# Designing a Minibinder for Cellular Retinoic Acid-Binding Protein 2

A methionine juts from a helix of bovine cellular retinoic acid-binding protein 2, offering a flexible, nonpolar side chain for a partner to surround. It belongs to the site addressed here by a 79-residue helical minibinder. Every structure and outcome below is a computed estimate that only experiment could confirm.

Target sequence: MPNFSGNWKIIRSENFEDLLKVLGVNVMLRKIAVAAASKPAVEIKQEGDTFYIKTSTTVRTTEINFKIGEEFEEQTVDGRPCKSLVKWESENKMVCEQRLLKGEGPKTSWTRELTNDGELILTMTADDIVCTRVYVRE

Starting binder: GEEELEEAIPEIIELAEEAREGDPEARRRARRLVRRQPPEDRDLFRAIWRLFFEAGNGDPEAQEDAFRELQRVLRRRQQ

Backbone model:
Amino acid sequence: MPNFSGNWKIIRSENFEDLLKVLGVNVMLRKIAVAAASKPAVEIKQEGDTFYIKTSTTVRTTEINFKIGEEFEEQTVDGRPCKSLVKWESENKMVCEQRLLKGEGPKTSWTRELTNDGELILTMTADDIVCTRVYVRE
Amino acid sequence: GEEELEEAIPEIIELAEEAREGDPEARRRARRLVRRQPPEDRDLFRAIWRLFFEAGNGDPEAQEDAFRELQRVLRRRQQ
Repeated sequence: MPNFSGNWKIIRSENFEDLLKVLGVNVMLRKIAVAAASKPAVEIKQEGDTFYIKTSTTVRTTEINFKIGEEFEEQTVDGRPCKSLVKWESENKMVCEQRLLKGEGPKTSWTRELTNDGELILTMTADDIVCTRVYVRE
Repeated sequence: GEEELEEAIPEIIELAEEAREGDPEARRRARRLVRRQPPEDRDLFRAIWRLFFEAGNGDPEAQEDAFRELQRVLRRRQQ
């Protein structure tokens, strides 16, 4: 079975600014956020259905811990607190649906998928916009 | 205007990253870039510099402080 564990570096990113735009992030903050998120370092530790994911950039470090099938708290990509629930879509792809803790906004979700070529594909979705970020192991 | 800010913001960020990597010319270029901006825009560029250069060394408290300052500056501009 594929295992997501490893240290991952980004090699491709598409539509991240468009994703932030649909979420209502103003243009100046979008430019700053795109730069801040341009070179993330991602560490994943997986043991069975239990995951730890640490994302580090020049200006911010986040950590999430979750088990498949159990809700946990995190933030949407634009920083709003949410409840997240991750389920396996296939042996190599997990899908996370999110709901905001307070307020309203576009529906958000993310997926993480391992390809046969050893790439990790993160998608982040807000309404109709899909941002794709692709990583390889260091 | 706003279009010129959109072009200059990536530039100051790149200079901050170069300076963090040890390029002494990057700091001098950043100072010149800030001075070229209208006086009302300079606080924005200094806040961005603080976030990417000073806080970019991974100190979470410095990152929070710099981000809070940036948000304050952006909010003031929207009034």

The site has two parts: a largely hydrophobic helical face, from Val27 to Ala36, and a hairpin, from Thr57 to Thr61. On the face, the target's Met28 meets binder residues Leu5, Ile9, Leu74 and Arg77, while its Ile32 meets Ile13, Ile48, Phe52 and Leu70. At the hairpin, binder residues Leu51, Phe52 and Gln63 rest against the target's Val59.

Each round mutates the running best, initially the starting binder, and is compared with it. Mutated residues always belong to the binder.

## Round 1

Glu17Leu, Gln63Leu and Gln78Thr come together. Glu17 and Gln78 only graze the target's Ala35 and Asn26, respectively, whereas Gln63 hydrogen-bonds to its Thr58 backbone and lies against Val59 and Arg60.

The variant ranks lower and is dropped. It has no reliable modelled pose. Leucine's side chain cannot form the glutamine's hydrogen bond, a plausible cause, though the other mutations may contribute.

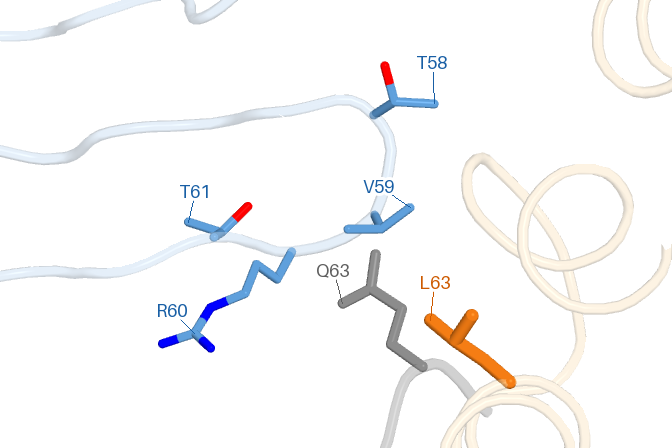
Gln63Leu beside target residues Thr58 to Thr61, with the old side chain in gray, the new one in orange and the target's residues in blue. Dashes in these pictures mark polar contacts in a single prediction; the text goes by what most predictions agree on, which may be fewer bonds.

## Round 2

The mutations are Glu2Met, Phe52Met and Gly56Gln. Phe52 spans the target's Ile32, Ala35, Ala36 and Val59; Glu2 brushes its Met28, and Gly56 its Thr58.

This combination ranks lower, leaving the starting binder in place. No dependable pose emerges. Methionine may be a poor substitute for a rigid ring bridging face and hairpin, and losing glycine could strain the binder's loop.

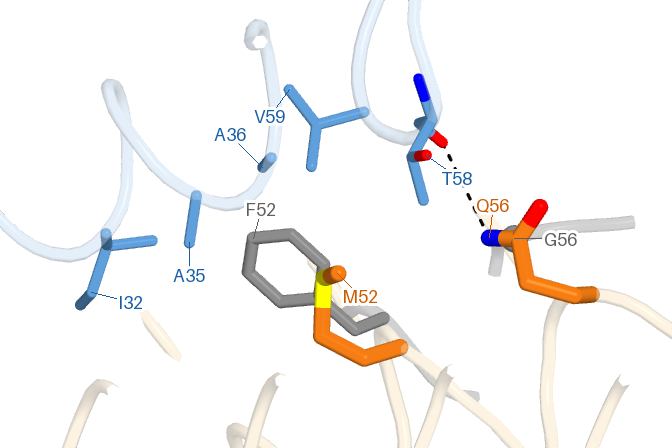
Phe52Met and Gly56Gln with the target's Ile32, Ala35, Ala36, Thr58 and Val59.

## Round 3

Pro24Arg and Arg27Lys alter positions in the binder's second helix that make no lasting target contact. Leu44Phe, in the third helix, replaces a residue that scarcely reaches the target's Met28.

The design ranks higher and becomes the running best, with all three mutations. Phe44 now presses on the target's Met28 and Ile32, while the other two positions stay clear. The larger ring probably fills a hydrophobic gap, although its effect is not isolated.

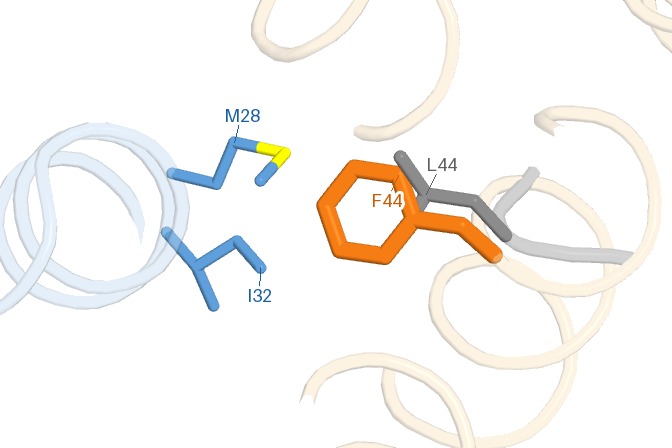
Leu44Phe next to the target's Met28 and Ile32.

## Round 4

Leu51Asp and Ala55Ile both lie in the third helix. Leu51 rests on the target's Val59, and Ala55 just reaches its Thr58.

The ranking is essentially unchanged, and the running best stays. Asp51 only skims the target's Thr58, and Ile55 finds no steady partner. Leucine's packing is evidently dispensable in this pairing, for reasons the contacts do not reveal.

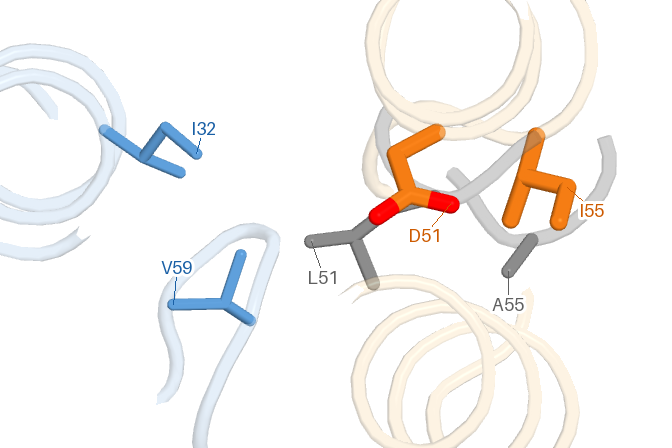
Leu51Asp and Ala55Ile with the target's Ile32 and Val59.

## Round 5

Leu5Trp and Arg20Lys change the first helix, where Leu5 touches the target's Met28 and Arg20 has no persistent contact.

The pair ranks lower and is set aside. Trp5 reaches the target's Val27 as well as Met28, and Lys20 stays clear. However, the binder's Glu6 loses Val27 and its Ile9 loses Met28, suggesting that the bulky indole displaces its neighbours.

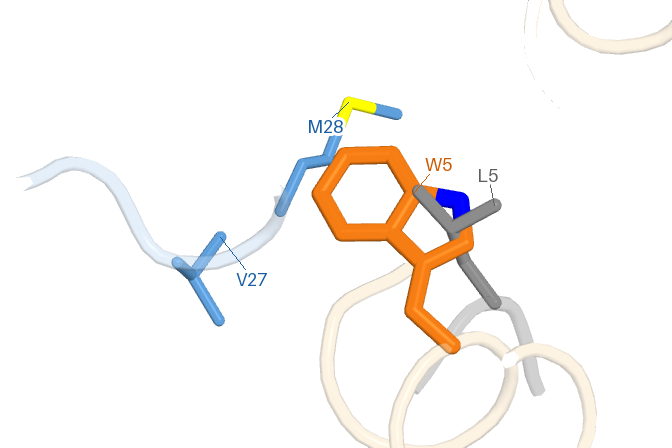
Leu5Trp beside the target's Val27 and Met28.

## Round 6

Glu6Arg is paired with Glu17His. Glu6 lies against the target's Val27, while Glu17 has no steady contact in the running best.

A lower ranking follows, so neither is kept. Arg6 only grazes the target's Val27 and His17 its Thr58, although the binder's Gln63 gains contact with the target's Arg60. Thinner packing on Val27, or a positive charge near the target's Lys31, might be responsible.

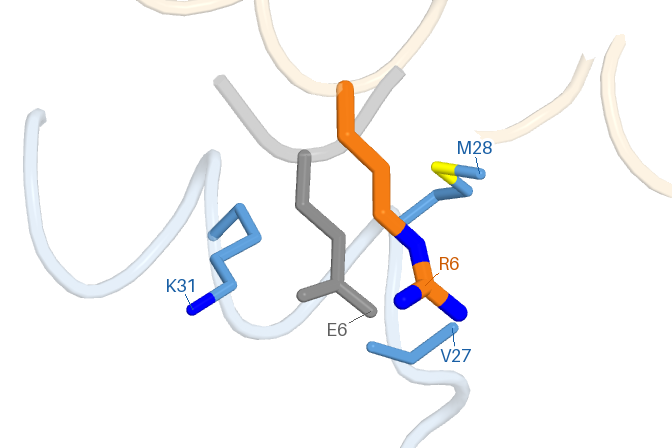
Glu6Arg with the target's Val27, Met28 and Lys31.

## Round 7

Glu6Gln removes the charge beside the target's Val27, and Gln78Met replaces a residue in marginal contact with its Asn26.

The variant ranks about level and is not adopted. Gln6 touches the target's Val27 and Met28, while Met78 makes no lasting contact. The binder's Gln63 trades packing on Thr58 for the target's Arg60 and a hydrogen bond to the Thr61 backbone, and Phe44 loses Met28. Gains and losses may cancel.

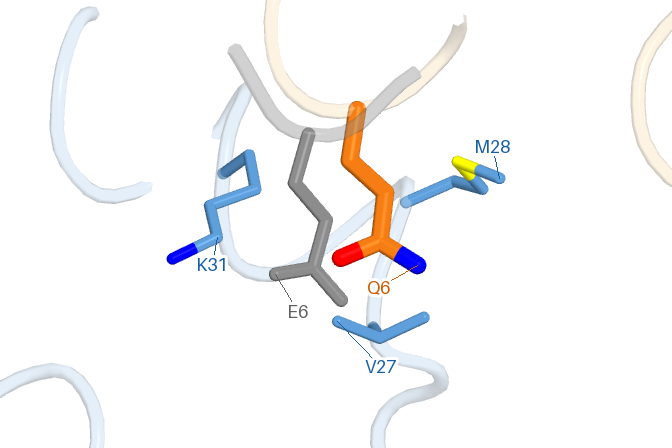
Glu6Gln near the target's Val27, Met28 and Lys31.

## Round 8

Glu2Arg and Arg77Lys sit near opposite ends of the binder. Glu2 brushes the target's Val27, and Arg77 leans on its Met28.

The ranking hardly moves, and the running best stands. Arg2 picks up the target's Met28 as Lys77 lets it go, and the binder's Gln63 stops packing against Thr58. One peripheral contact with the methionine seems to replace another.

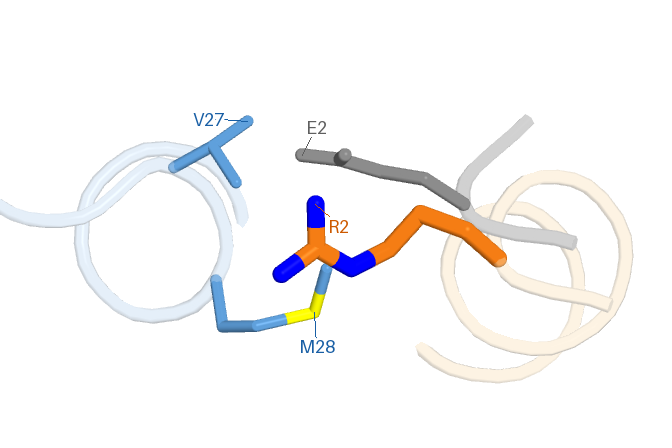
Glu2Arg with the target's Val27 and Met28.

## Round 9

Gln63Tyr and Arg77Tyr introduce rings into the fourth helix. Here Gln63 hydrogen-bonds to the backbone of the target's Thr57 and Thr58, and Arg77 contacts its Met28.

The result ranks far lower and is discarded. No trustworthy pose is found. As in round 1, replacing Gln63 accompanies an uncertain complex, which suggests that its slender amide suits the hairpin backbone, though neither round tests it alone.

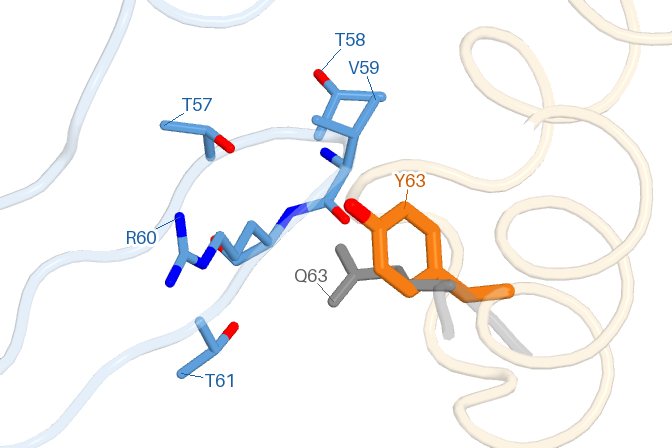
Gln63Tyr, with the variant laid onto the earlier design's pose, beside target residues Thr57 to Thr61.

## Round 10

Glu6Val accompanies Phe67Trp. Glu6 contacts the target's Val27, whereas Phe67, in the fourth helix, has no consistent target partner.

This design ranks higher, and both mutations enter the running best. Val6 meets the target's Val27 and Lys31, and Trp67 reaches its Ile32, Ala36, Val59 and Arg60. The binder's Phe52 and Gln63 give up packing on Thr58, and Gln63 loses its bond to Thr57. The indole plausibly ties face to hairpin, while valine suits its nonpolar neighbour; their shares cannot be separated.

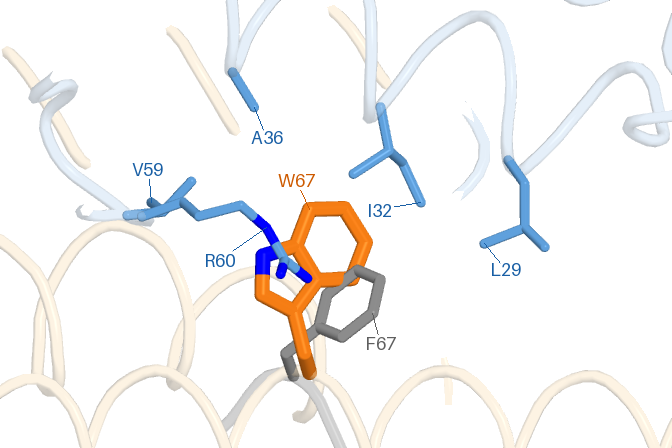
Phe67Trp among the target's Leu29, Ile32, Ala36, Val59 and Arg60.

## Round 11

Phe44Trp enlarges the ring on the target's Met28 and Ile32, while Ile48Val shortens another side chain on that Ile32.

Together they rank lower and are not retained. Both new residues keep the same partners, but the binder's Trp67 loses the target's Arg60. A subtly poorer fit around Ile32 is possible, though the contacts explain little.

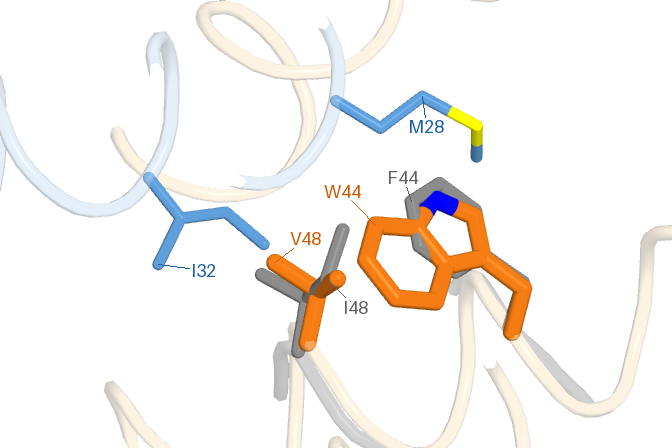
Phe44Trp and Ile48Val against the target's Met28 and Ile32.

## Round 12

Leu5Trp is now combined with Arg20Tyr. Leu5 sits on the target's Met28, and Arg20 lightly touches its Thr58.

The variant ranks far lower, so the running best holds. Trp5 contacts only the target's Met28, and Tyr20 has no stable contact. Together with round 5, this hints that tryptophan fits position 5 poorly, but the contacts do not account for so large a drop.

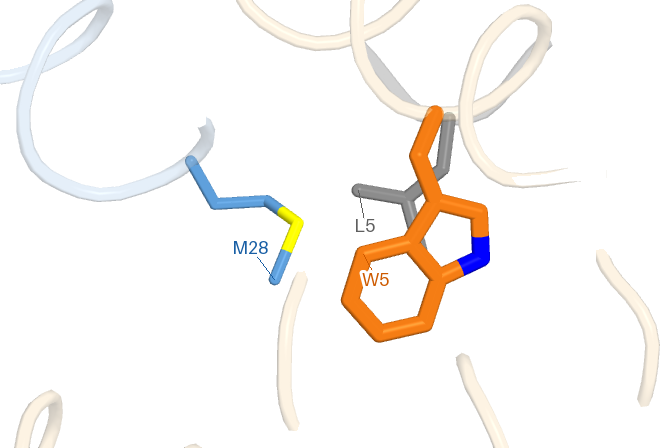
Leu5Trp next to the target's Met28.

## Round 13

Leu51Phe and Asn57His both face the hairpin. Leu51 contacts the target's Val59, and the binder's loop residue Asn57 shares a backbone-to-backbone hydrogen bond with the target's Thr58.

The design ranks lower and goes no further. Phe51 spreads over the target's Ala36, Val59 and Arg60, but His57 loses the bond. Since histidine has the same backbone groups, the loop has presumably shifted, at a cost the added packing may not repay.

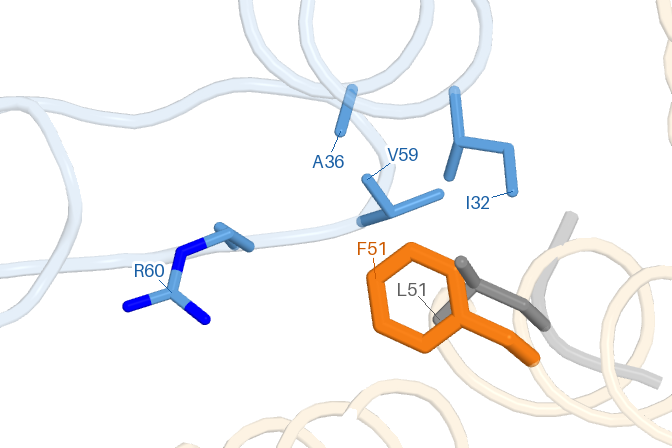
Leu51Phe with the target's Ile32, Ala36, Val59 and Arg60.

## Round 14

Gln71Phe is made alone, at a fourth-helix position that only skims the target's Leu29.

It ranks higher and joins the running best. Phe71 settles against that leucine. The gain belongs to this mutation, most likely because a nonpolar ring covers the hydrophobic side chain better than an amide can.

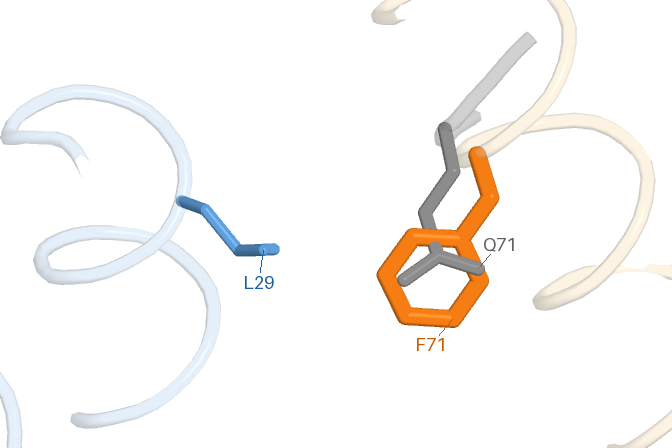
Gln71Phe beside the target's Leu29.

## Round 15

Leu74Phe and Arg77Met lie further along the same helix. Leu74 contacts the target's Met28 and Leu29, while Arg77 now only brushes Met28.

The pair ranks higher and is carried forward. Phe74 keeps both partners and adds the target's Asn26, and Met77 nestles against Met28, although the binder's Trp67 loses its packing on Val59. Fuller nonpolar cover around the target's methionine probably helps, with credit to either mutation or both.

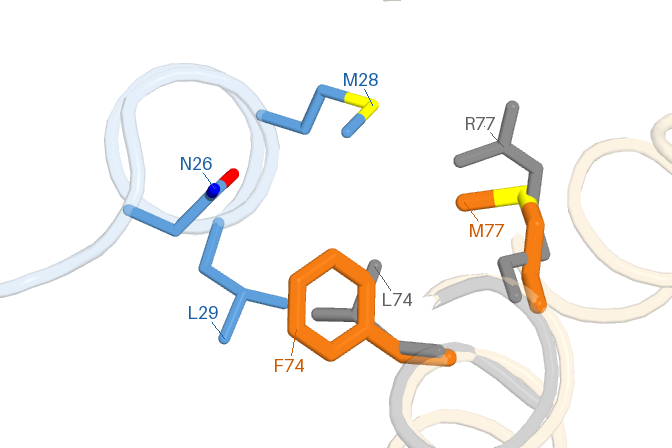
Leu74Phe and Arg77Met around the target's Asn26, Met28 and Leu29.

## Round 16

Phe71Met and Phe74Asp replace two rings. Phe71 rests on the target's Leu29, and Phe74 covers its Asn26, Met28 and Leu29.

This variant ranks lower, and the rings stay. Both new residues touch the target's Leu29, and Asp74 hydrogen-bonds to its Asn26, but positions 74 and 77 lose Met28. Elsewhere, the binder's Gln63 bonds to the target's Arg60 backbone and Trp67 regains Val59. These gains apparently do not offset uncovering the methionine.

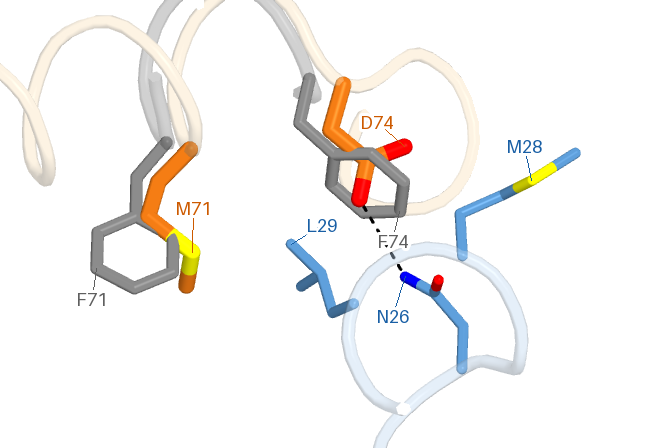
Phe74Asp and Phe71Met with the target's Asn26, Met28 and Leu29.

## Round 17

Ile13Asp changes a residue on the target's Ala35, and Phe74Ser changes the ring over its Asn26, Met28 and Leu29.

The combination ranks far lower and is abandoned. Its pose cannot be modelled with confidence. Small polar groups at both ends of the hydrophobic face probably remove too much packing, and burying aspartate would add a desolvation cost.

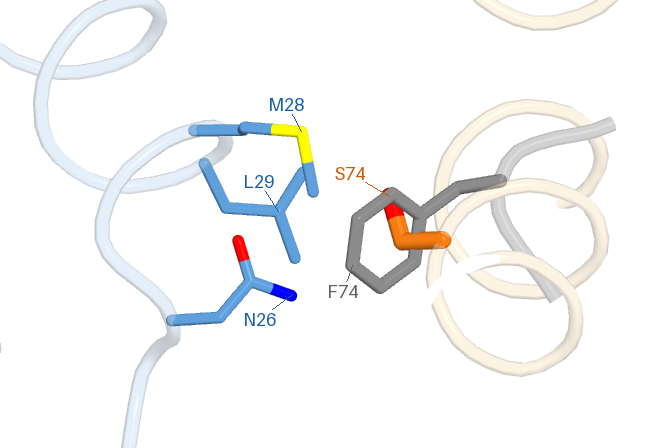
Phe74Ser near the target's Asn26, Met28 and Leu29.

## Round 18

Ile13Met and Leu51Arg lengthen side chains that touch the target's Ala35 and Val59, respectively.

The ranking is far lower, and neither is adopted. Met13 reaches the target's Ile32, Ala35 and Ala36, and Arg51 hydrogen-bonds to its Val59 backbone. The binder's Ile9 gains Ile32 and its Asn57 packs against Thr58, but Phe52 loses Ala35, and both Asn57 and Gln63 lose their bonds to the Thr58 backbone. The longer side chains may push the hairpin contacts out of register.

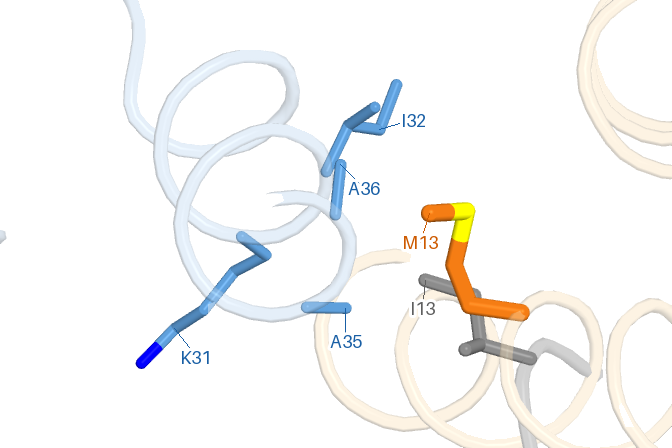
Ile13Met with the target's Lys31, Ile32, Ala35 and Ala36.

## Round 19

Ile9Val trims a residue on the target's Met28 and Lys31, and Leu51Gln replaces the leucine on its Val59.

The variant ranks lower, leaving the running best unchanged. Val9 keeps the target's Met28 but exchanges Lys31 for Ile32, and Gln51 bonds to the Val59 backbone. The binder's Pro10 picks up Lys31, and its Gln63 reaches the target's Arg60. Reduced nonpolar bulk might matter, but round 4 tolerated a polar residue at position 51, so the cause is uncertain.

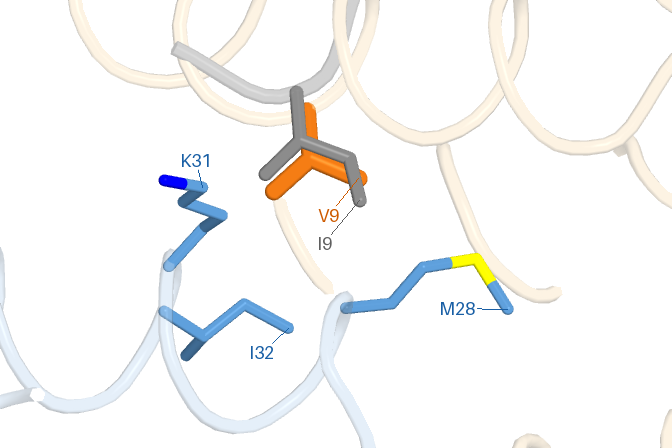
Ile9Val beside the target's Met28, Lys31 and Ile32.

## What the target wants

The best design overall comes from round 15 and carries Glu6Val, Pro24Arg, Arg27Lys, Leu44Phe, Phe67Trp, Gln71Phe, Leu74Phe and Arg77Met. It ranks far higher than the start, with a confidently predicted interface.

Final binder: GEEELVEAIPEIIELAEEAREGDREAKRRARRLVRRQPPEDRDFFRAIWRLFFEAGNGDPEAQEDAWRELFRVFRRMQQ

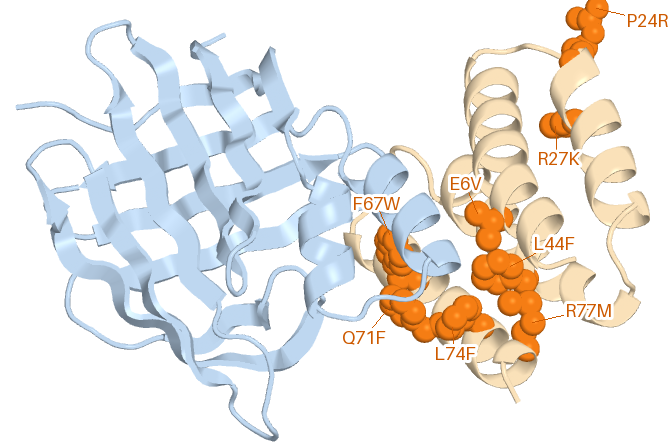
The final complex, with the target in pale blue, the binder in pale orange and side chains that differ from the start as orange spheres.

The predictions favor close nonpolar cover of the helical face. Binder residues Leu5, Ile9, Phe44, Phe74 and Met77 surround the target's Met28; Val6 meets its Val27, Ile13 its Ala35, and Ile48 and Leu70 its Ile32. Phe71 on the target's Leu29 is the only mutation shown to help by itself.

They also favor aromatic bridges between face and hairpin, supplied by the binder's Phe52 and Trp67. The hairpin calls for hydrogen bonds to its backbone: the binder's Asn57 and Gln63 engage the target's Thr58, and Trp67 its Val59. No variant replacing the binder's Leu51 improves on the running best.

With the caution that these mutations came in combinations, the predictions argue against tryptophan at binder positions 5 and 44, small polar residues at 13 and 74, and replacing Phe52 or Gln63. Added bulk fares best where it fills a gap and leaves the packing on the target's Met28 and the bonds to its Thr58 intact.